# Side-chain replacements in a minibinder against MraZ

The surface this binder covers on MraZ, a transcriptional regulator from a Microthrixaceae bacterium, combines aromatic and aliphatic side chains from the C-terminal helices with neighboring strands and loops, including the N-terminal segment. Several charged residues lie among them. The binder is an 82-residue design with three helices.

Target sequence: MDFWEYNEHNIDDKGRLVLPASFRSAFESGGLLTYHGRYLALFEYARWEAHLRTMRDSGNFSPQELRYLKSFVTEFTPDGQHRVTVPTRLRDRAGIDREVALIGMGDHVAVYARDVWKAFEEELDSGGDLADRLAEAL

Starting binder: MSKEELEELVEELAELIKRFKKYKPPSEEDMREVAEEAKEILENYGMSPEDEDMLIAYFMYLLALYAKRKAREKERKRRRRR

The predicted pose of the binder on its target:
């Protein structure tokens, strides 16, 4: 499945994230939660394997860096209410507390803390109204 | 990144958005093509990988907002009957 939607959600008190309805069929049999520095991502298994191959073939990542990134990969299976548990370790590293933005990136879903997202938007505006100028092109 | 580079980047992404708006409606292949073009544009501007990822995510967010807005406008027009 290709992911193209934007959604705003909250992680509940037990660290669970409700999947948007449009994303649910992709993850019925499970998926992978991965760490990417400032964000987490949801991948289908085959899409993650392809992503790793691209990273490996790029020459931009050492074997040690790839092993480090793979150490954060966590399998998930949504529960009966379409919720995915996001482990505290991953939330802490991505700066995620409660509020998140889910961005469809085509081959994965990116999960950003709303604070990180807002700070980036402000950074773009201080650099010459870039966010406004892009929005005007829409 | 310099001010001039930022200006060039914004101009290239804005032009890509204008082409995206010409799709009626965009297919999954069209969406994939636009996403790949945005990535190629960003790769020409010596940014950190984290900044590239974030800007690509922001670009995808703007496209999603546009698509959602157009869907809502179409639905509202369908509900207006005399």
């Amino acid at each position: 499945m290709d992911f193209w939607e934007y959604n705003e959600h909250n992680i509940d008190d037990k660290g669970r994230l409700v999947l948007p309805a449009s994303f649910r069929s992709a993850f019925e049999s499970g998926g992978l939660l991965t760490y990417h520095g400032r964000y987490l991502a949801l991948f289908e298994y085959a899409r993650w394997e392809a992503h790793l191959r691209t990273m490996r073939d790029s020459g931009n990542f050492s074997p040690q860096e790839l092993r480090y990134l793979k150490s954060f990969v966590t399998e998930f299976t949504p529960d009966g209410q379409h919720r995915v548990t996001v482990p505290t370790r991953l939330r802490d590293r991505a700066g995620i507390d409660r509020e998140v933005a889910l961005i469809g990136m085509g081959d994965h879903v990116a999960v950003y803390a709303r604070d990180v997202w807002k700070a980036f938007e402000e950074e773009l505006d201080s650099g010459g109204d870039l966010a406004d100028r892009l929005a005007e092109a829409l | 990144m310099s001010k001039e580079e930022l200006e060039e980047l914004v101009e290239e992404l804005a032009e890509l958005i204008k082409r995206f708006k010409k799709y009626k409606p965009p297919s999954e292949e069209d969406m994939r093509e636009v996403a790949e073009e945005a990535k190629e544009i960003l790769e020409n501007y010596g940014m950190s990988p984290e900044d590239e990822d974030m800007l690509i995510a922001y670009f995808m967010y703007l496209l999603a907002l546009y698509a959602k807005r157009k869907a809502r406008e179409k639905e509202r027009k369908r509900r207006r009957r005399r």

All structures and binding changes here are computed rather than measured, so they may be mistaken. Each trial modifies the template, meaning the best design so far, and is compared with it.

## Trial 1: Val10→Met and Glu28→Tyr

Together, Val10→Met in helix 1 and Glu28→Tyr in helix 2 make predicted binding weaker. Methionine keeps the target's Leu130 but trades Arg133 for Leu134. Tyrosine removes a negative charge near target Asp2 and meets Trp4. That looks attractive, but elsewhere binder Tyr58 loses its hydrogen bond to target Glu121. Neither replacement can be blamed individually.

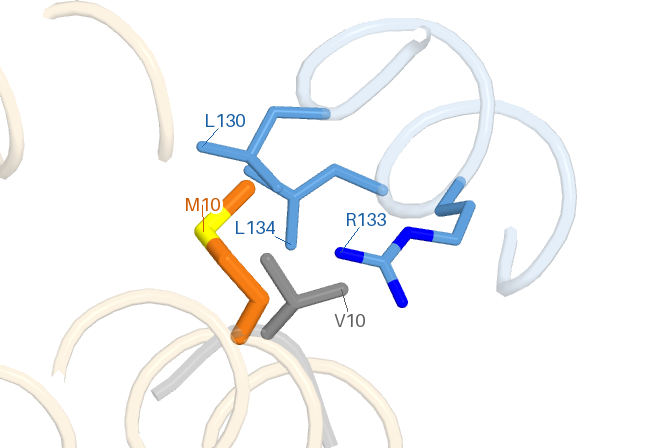
Val10→Met beside target Leu130, Arg133 and Leu134, with the old side chain gray, the new one orange and target residues blue. Throughout, dashed lines are the polar contacts of just the one model drawn; the discussion ignores those that don't recur across predictions.

## Trial 2: Ile17→Leu

With Ile17→Leu in helix 1, predicted binding is stronger, and leucine enters the template. Both isomers lie against the target's Leu134, Ala137 and Leu138. Elsewhere, binder Glu50 gains a salt bridge to target Arg38, while binder Glu7 loses one to Arg133. Leucine's branching may fit this nonpolar patch better, though the contacts offer no clear explanation.

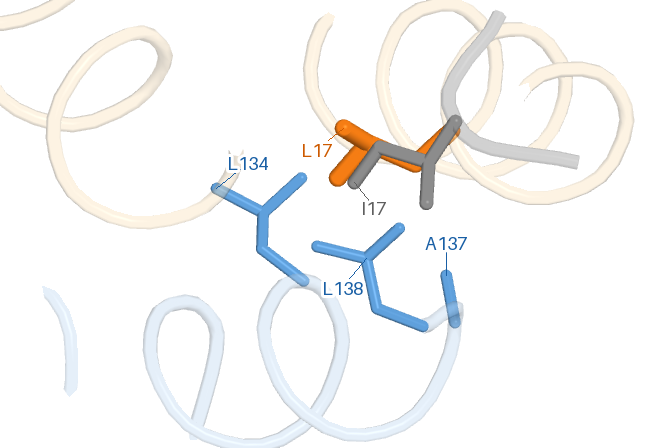
Ile17→Leu with target Leu134, Ala137 and Leu138.

## Trial 3: Tyr58→Arg and Leu63→Glu

Combining Tyr58→Arg and Leu63→Glu in helix 3 leaves predicted binding far weaker, and the binder cannot be placed reliably. Tyr58 normally rests against the target's Trp117, Phe120, Leu124 and Ala131 and hydrogen-bonds to Glu121, whereas Leu63 only grazes Leu138. Exchanging that well-surrounded ring for a charge is a plausible cause, but the two effects are not separated.

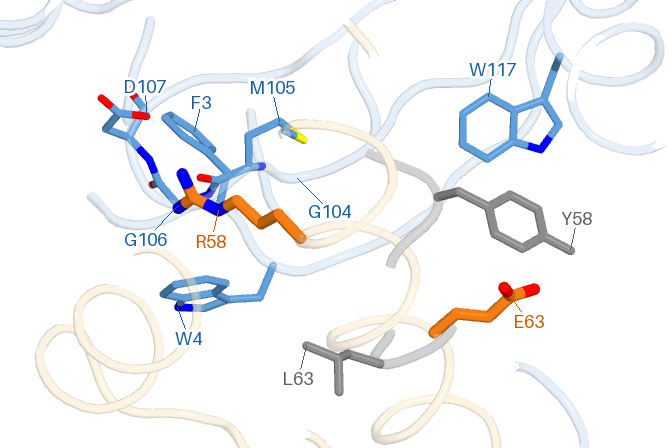
Tyr58→Arg and Leu63→Glu, overlaid on the earlier pose, with target residues including Trp4, Met105 and Trp117.

## Trial 4: Ala57→Gly

Ala57→Gly in helix 3 gives much weaker predicted binding. Alanine's methyl group nestles among the target's Met105, Tyr112 and Trp117, where glycine makes only glancing contacts. Binder Met54 also loses touch with target Val116 and Trp117. Glycine probably leaves a cavity and may loosen the helix.

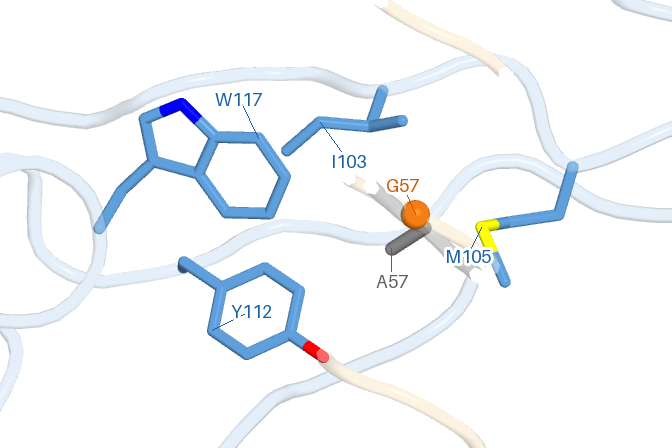
Ala57→Gly among target Ile103, Met105, Tyr112 and Trp117.

## Trial 5: Leu65→Val

After Leu65→Val in helix 3, predicted binding is essentially unchanged, so the template keeps leucine. Leucine just brushes target Tyr6, and the shorter valine has no consistent partner. That marginal contact seems dispensable.

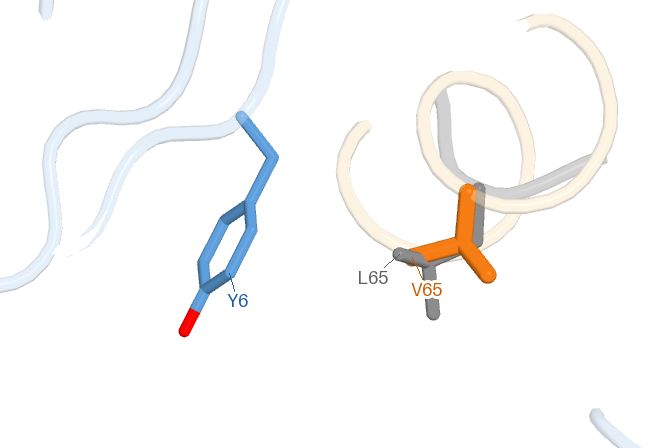
Leu65→Val near target Tyr6.

## Trial 6: Leu62→Phe

The helix 3 replacement Leu62→Phe makes predicted binding far weaker. Leucine fits against the target's Leu134 and Ala135, while the phenylalanine variant has no dependable bound arrangement. Both side chains are hydrophobic, so the likely problem is the ring's size or shape.

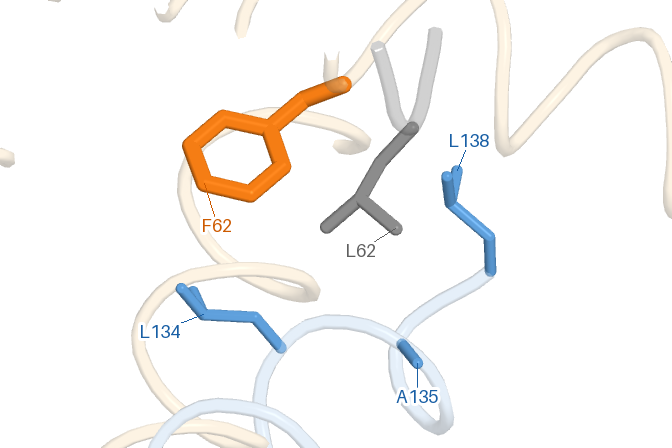
Leu62→Phe, superimposed on the earlier pose, with target Leu134, Ala135 and Leu138.

## Trial 7: Pro49→Gln

Pro49→Gln, at the start of helix 3, yields stronger predicted binding and is carried forward. Proline touches the target's Asn60 and Phe61, and glutamine retains only Phe61. Next door, however, binder Glu50 gains a backbone hydrogen bond to target Arg38. Removing proline's ring may let this end of the helix settle more favorably.

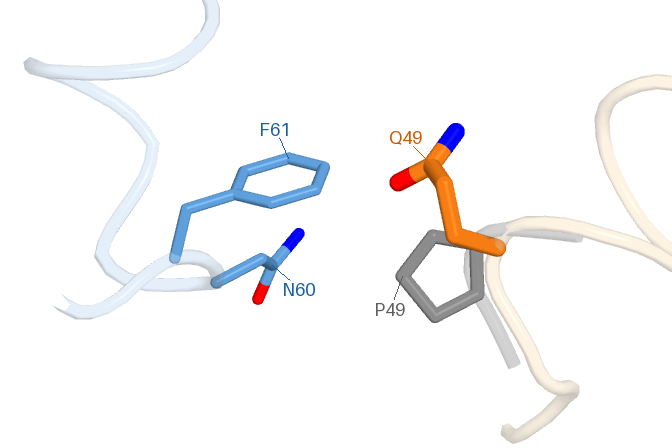
Pro49→Gln beside target Asn60 and Phe61.

## Trial 8: Leu17→His

With Leu17→His, predicted binding becomes weaker. Histidine still reaches the target's Ala137 and Leu138 but loses Leu134, and binder Tyr58 loses its hydrogen bond to target Glu121. A flat, polar ring probably matches this aliphatic patch less well than leucine does.

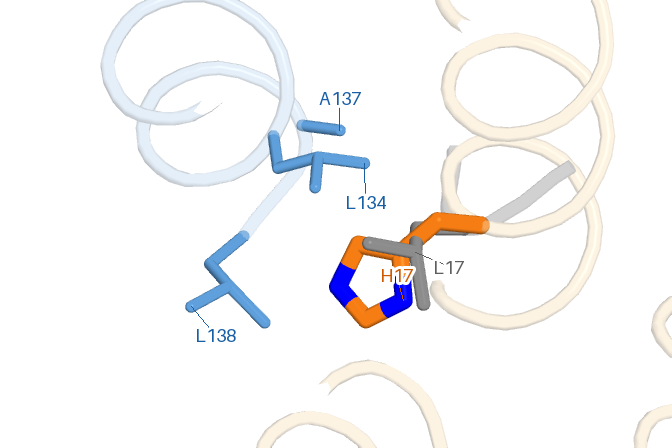
Leu17→His with target Leu134, Ala137 and Leu138.

## Trial 9: Gln49→Met and Asp53→Phe

Pairing Gln49→Met with Asp53→Phe in helix 3 results in weaker predicted binding. Methionine preserves the contact with target Phe61. Phenylalanine lies against target His36 and Tyr39 but cannot make aspartate's hydrogen bond to Tyr39. Target Arg38 also loses polar links to binder Glu50 and Asp51. Added hydrophobic contact apparently fails to repay these losses, though neither replacement is tested alone.

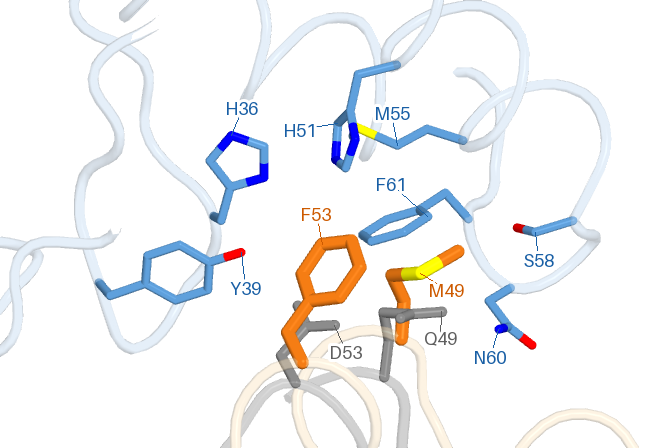
Asp53→Phe and Gln49→Met with target residues including His36, Tyr39 and Phe61.

## Trial 10: Leu13→Arg

Leu13→Arg in helix 1 leads to far weaker predicted binding, with no trustworthy placement on the target. Leucine has only faint contact with target Leu134, so direct contacts hardly explain a loss this large. Arginine may bring charge into a nonpolar environment or disturb the binder's own core.

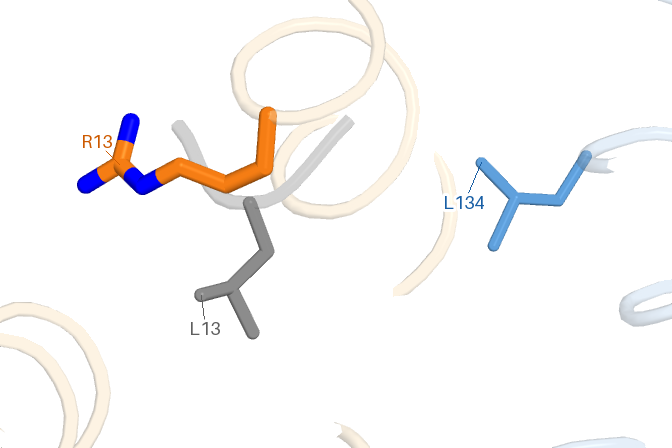
Leu13→Arg near target Leu134.

## Trial 11: Ala14→Val and Met54→Phe

When Ala14→Val in helix 1 accompanies Met54→Phe in helix 3, predicted binding is stronger, and both join the template. Valine sits firmly against the target's Leu134 and Ala137, which alanine only skims. Phenylalanine keeps methionine's aromatic partners, target Tyr112, Trp117 and Phe120, and adds Glu121 and Leu124. Both plausibly fill spare room, so the credit belongs to the pair.

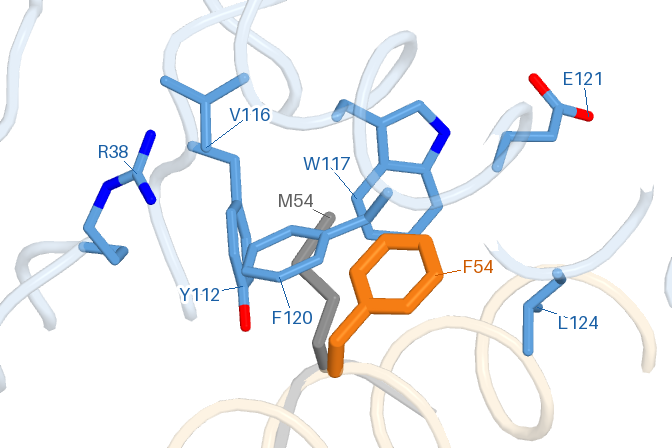
Met54→Phe with target residues including Tyr112, Trp117, Phe120, Glu121 and Leu124.

## Trial 12: Ala64→Asn

Ala64→Asn in helix 3 produces weaker predicted binding. Alanine rests on the target's Glu5 and Tyr6, while asparagine contacts Trp4 and Glu5 and hydrogen-bonds to the backbone of Trp4 and Tyr6. Meanwhile, binder Ala57 loses target Tyr112. The new bonds may not cover the cost of stripping water from an amide and making room for it.

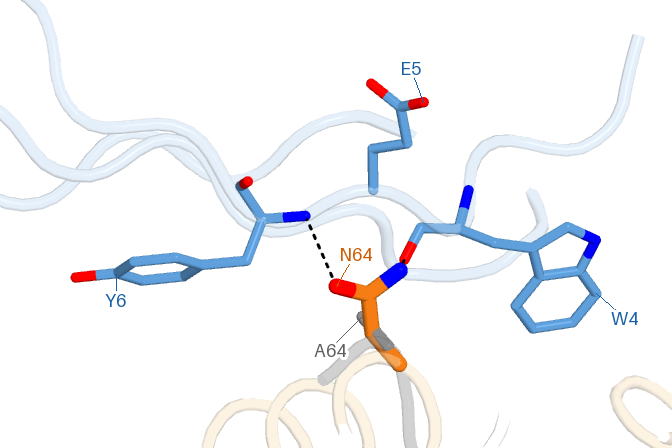
Ala64→Asn beside target Trp4, Glu5 and Tyr6.

## Trial 13: Leu65→Asn

For Leu65→Asn, predicted binding comes out weaker. Either residue merely grazes target Tyr6, but binder Asp53 loses its hydrogen bond to target Tyr39. Since valine is tolerated here without a steady contact, asparagine's polarity or poor helix-forming tendency is a likelier cause than any change at Tyr6.

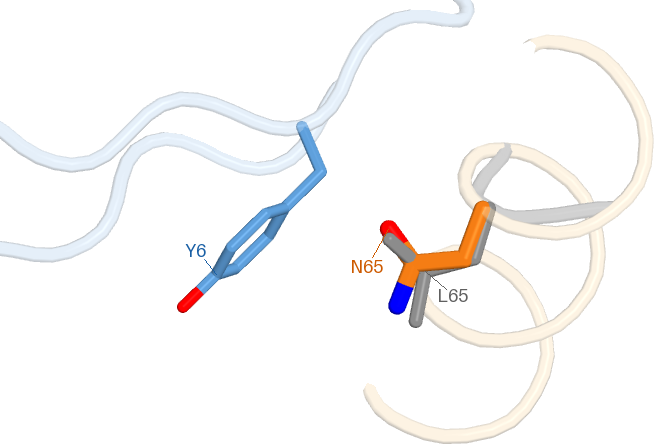
Leu65→Asn near target Tyr6.

## Trial 14: Lys3→Arg

Lys3→Arg, early in helix 1, leaves predicted binding about the same, and lysine stays. Lysine has no lasting target partner, and arginine only just reaches target Gly127. Keeping the same charge at the periphery would be expected to matter little.

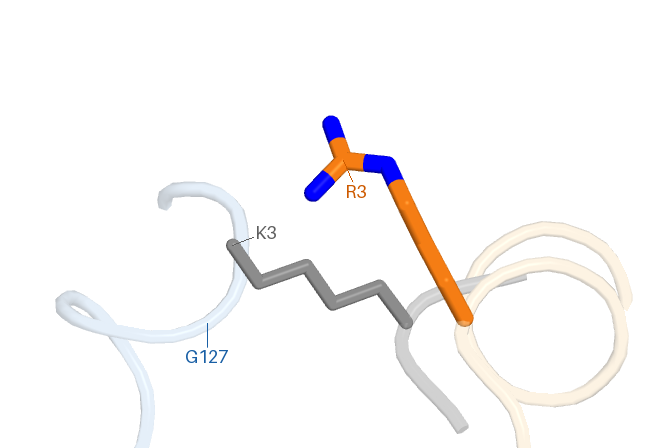
Lys3→Arg near target Gly127.

## Trial 15: Glu50→Ala and Ala64→Asn

With both Glu50→Ala and Ala64→Asn, predicted binding is far weaker. Glu50 forms a salt bridge with target Arg38 and leans on Phe120, whereas alanine scarcely reaches either. Asn64 again bonds to the target backbone at Trp4 and Tyr6. Because Ala64→Asn alone costs less on this same template, the additional loss points to removing Glu50.

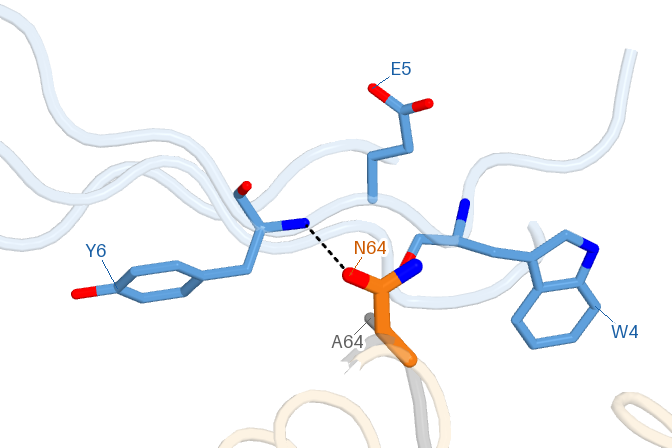
Ala64→Asn with target Trp4, Glu5 and Tyr6.

## Trial 16: Leu17→Tyr

Leu17→Tyr makes predicted binding much weaker. Like histidine, tyrosine retains the target's Ala137 and Leu138 but gives up Leu134. Binder Leu62 also loses target Ala135, and binder Glu50 loses Phe120. The bulky ring may keep the helices from seating closely.

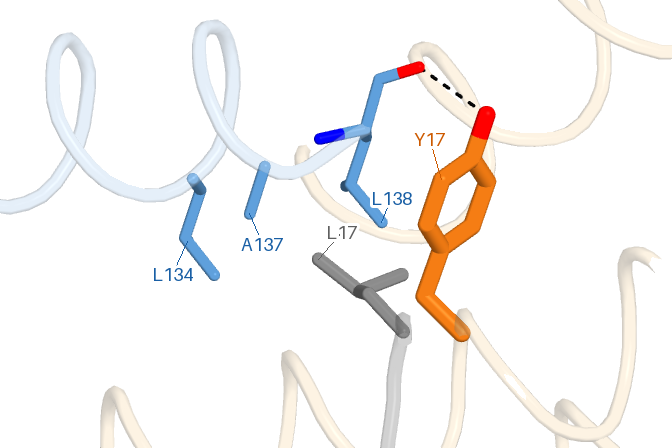
Leu17→Tyr with target Leu134, Ala137 and Leu138.

## Trial 17: Lys18→Arg

Following Lys18→Arg in helix 1, predicted binding holds roughly level, and the template is unchanged. Lysine makes no persistent target contact in this template, and arginine's light touch on target Ala137 apparently adds little.

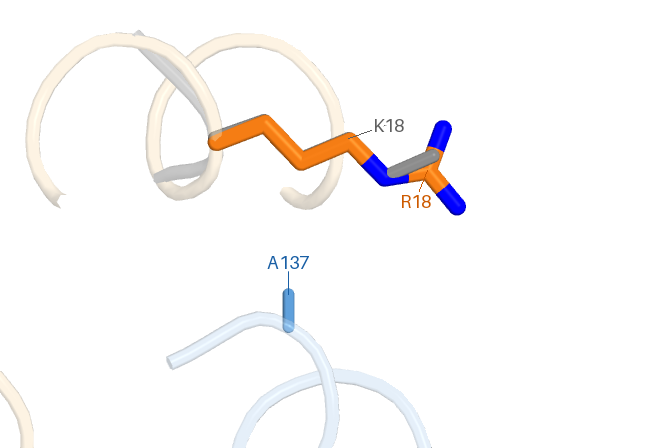
Lys18→Arg near target Ala137.

## Trial 18: Tyr61→Asp and Leu63→Phe

The helix 3 pair Tyr61→Asp and Leu63→Phe gives far weaker predicted binding, and the bound geometry becomes uncertain. Tyr61 spans the target's Tyr6 and Trp117, while Leu63 hardly meets Leu138. A short carboxylate is probably a poor substitute between aromatic rings, although phenylalanine at binder position 63 could also contribute.

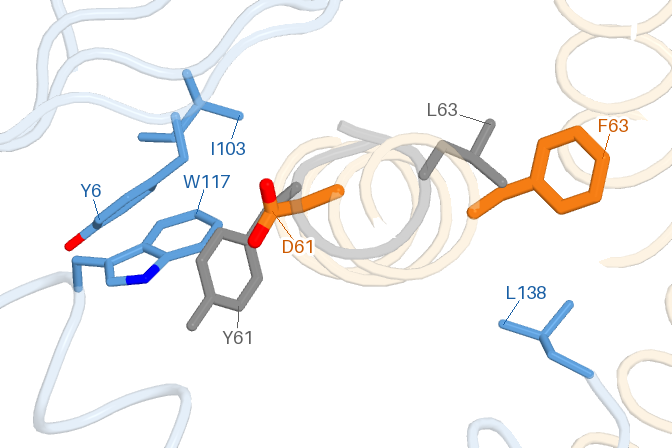
Tyr61→Asp and Leu63→Phe, overlaid on the earlier pose, with target Tyr6, Ile103, Trp117 and Leu138.

## The resulting design

The best design carries Ala14→Val, Ile17→Leu, Pro49→Gln and Met54→Phe. Its predicted binding is far stronger than the starting binder's, and its interface is modelled with confidence.

Final binder: MSKEELEELVEELVELLKRFKKYKPPSEEDMREVAEEAKEILENYGMSQEDEDFLIAYFMYLLALYAKRKAREKERKRRRRR

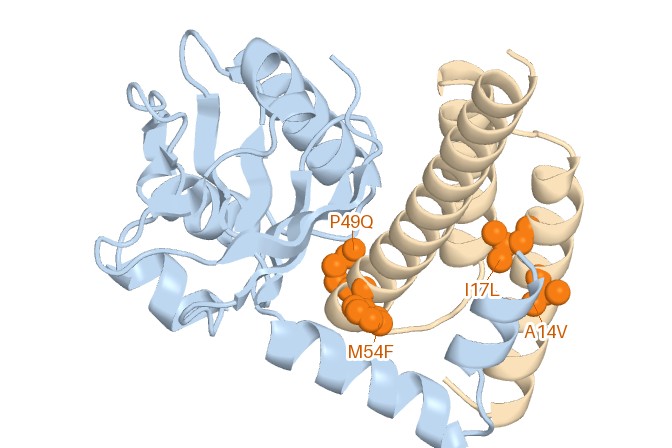
The whole final complex, with the target pale blue, the binder pale orange and side chains that differ from the start as orange spheres.

## What MraZ wants from a binder

The predictions favor a closely fitted hydrophobic center on helix 3. Binder Phe54, Tyr58 and Tyr61 gather aromatic rings around target Trp117, although the evidence for each comes from paired replacements. Single replacements support alanine over glycine at binder position 57 and leucine over phenylalanine at 62.

On helix 1, they favor aliphatic side chains facing target Leu134 and its neighbors: leucine at 13 and 17, and possibly valine at 14. At the start of helix 3, the preference turns polar, with glutamine at 49, Glu50 paired with target Arg38, and probably Asp53 bonded to target Tyr39.

The modelled results argue against charges in the hydrophobic face, histidine or tyrosine at binder position 17, and asparagine at 64 or 65. Peripheral lysine-to-arginine replacements make little difference, and extra hydrogen bonds alone do not ensure stronger predicted binding.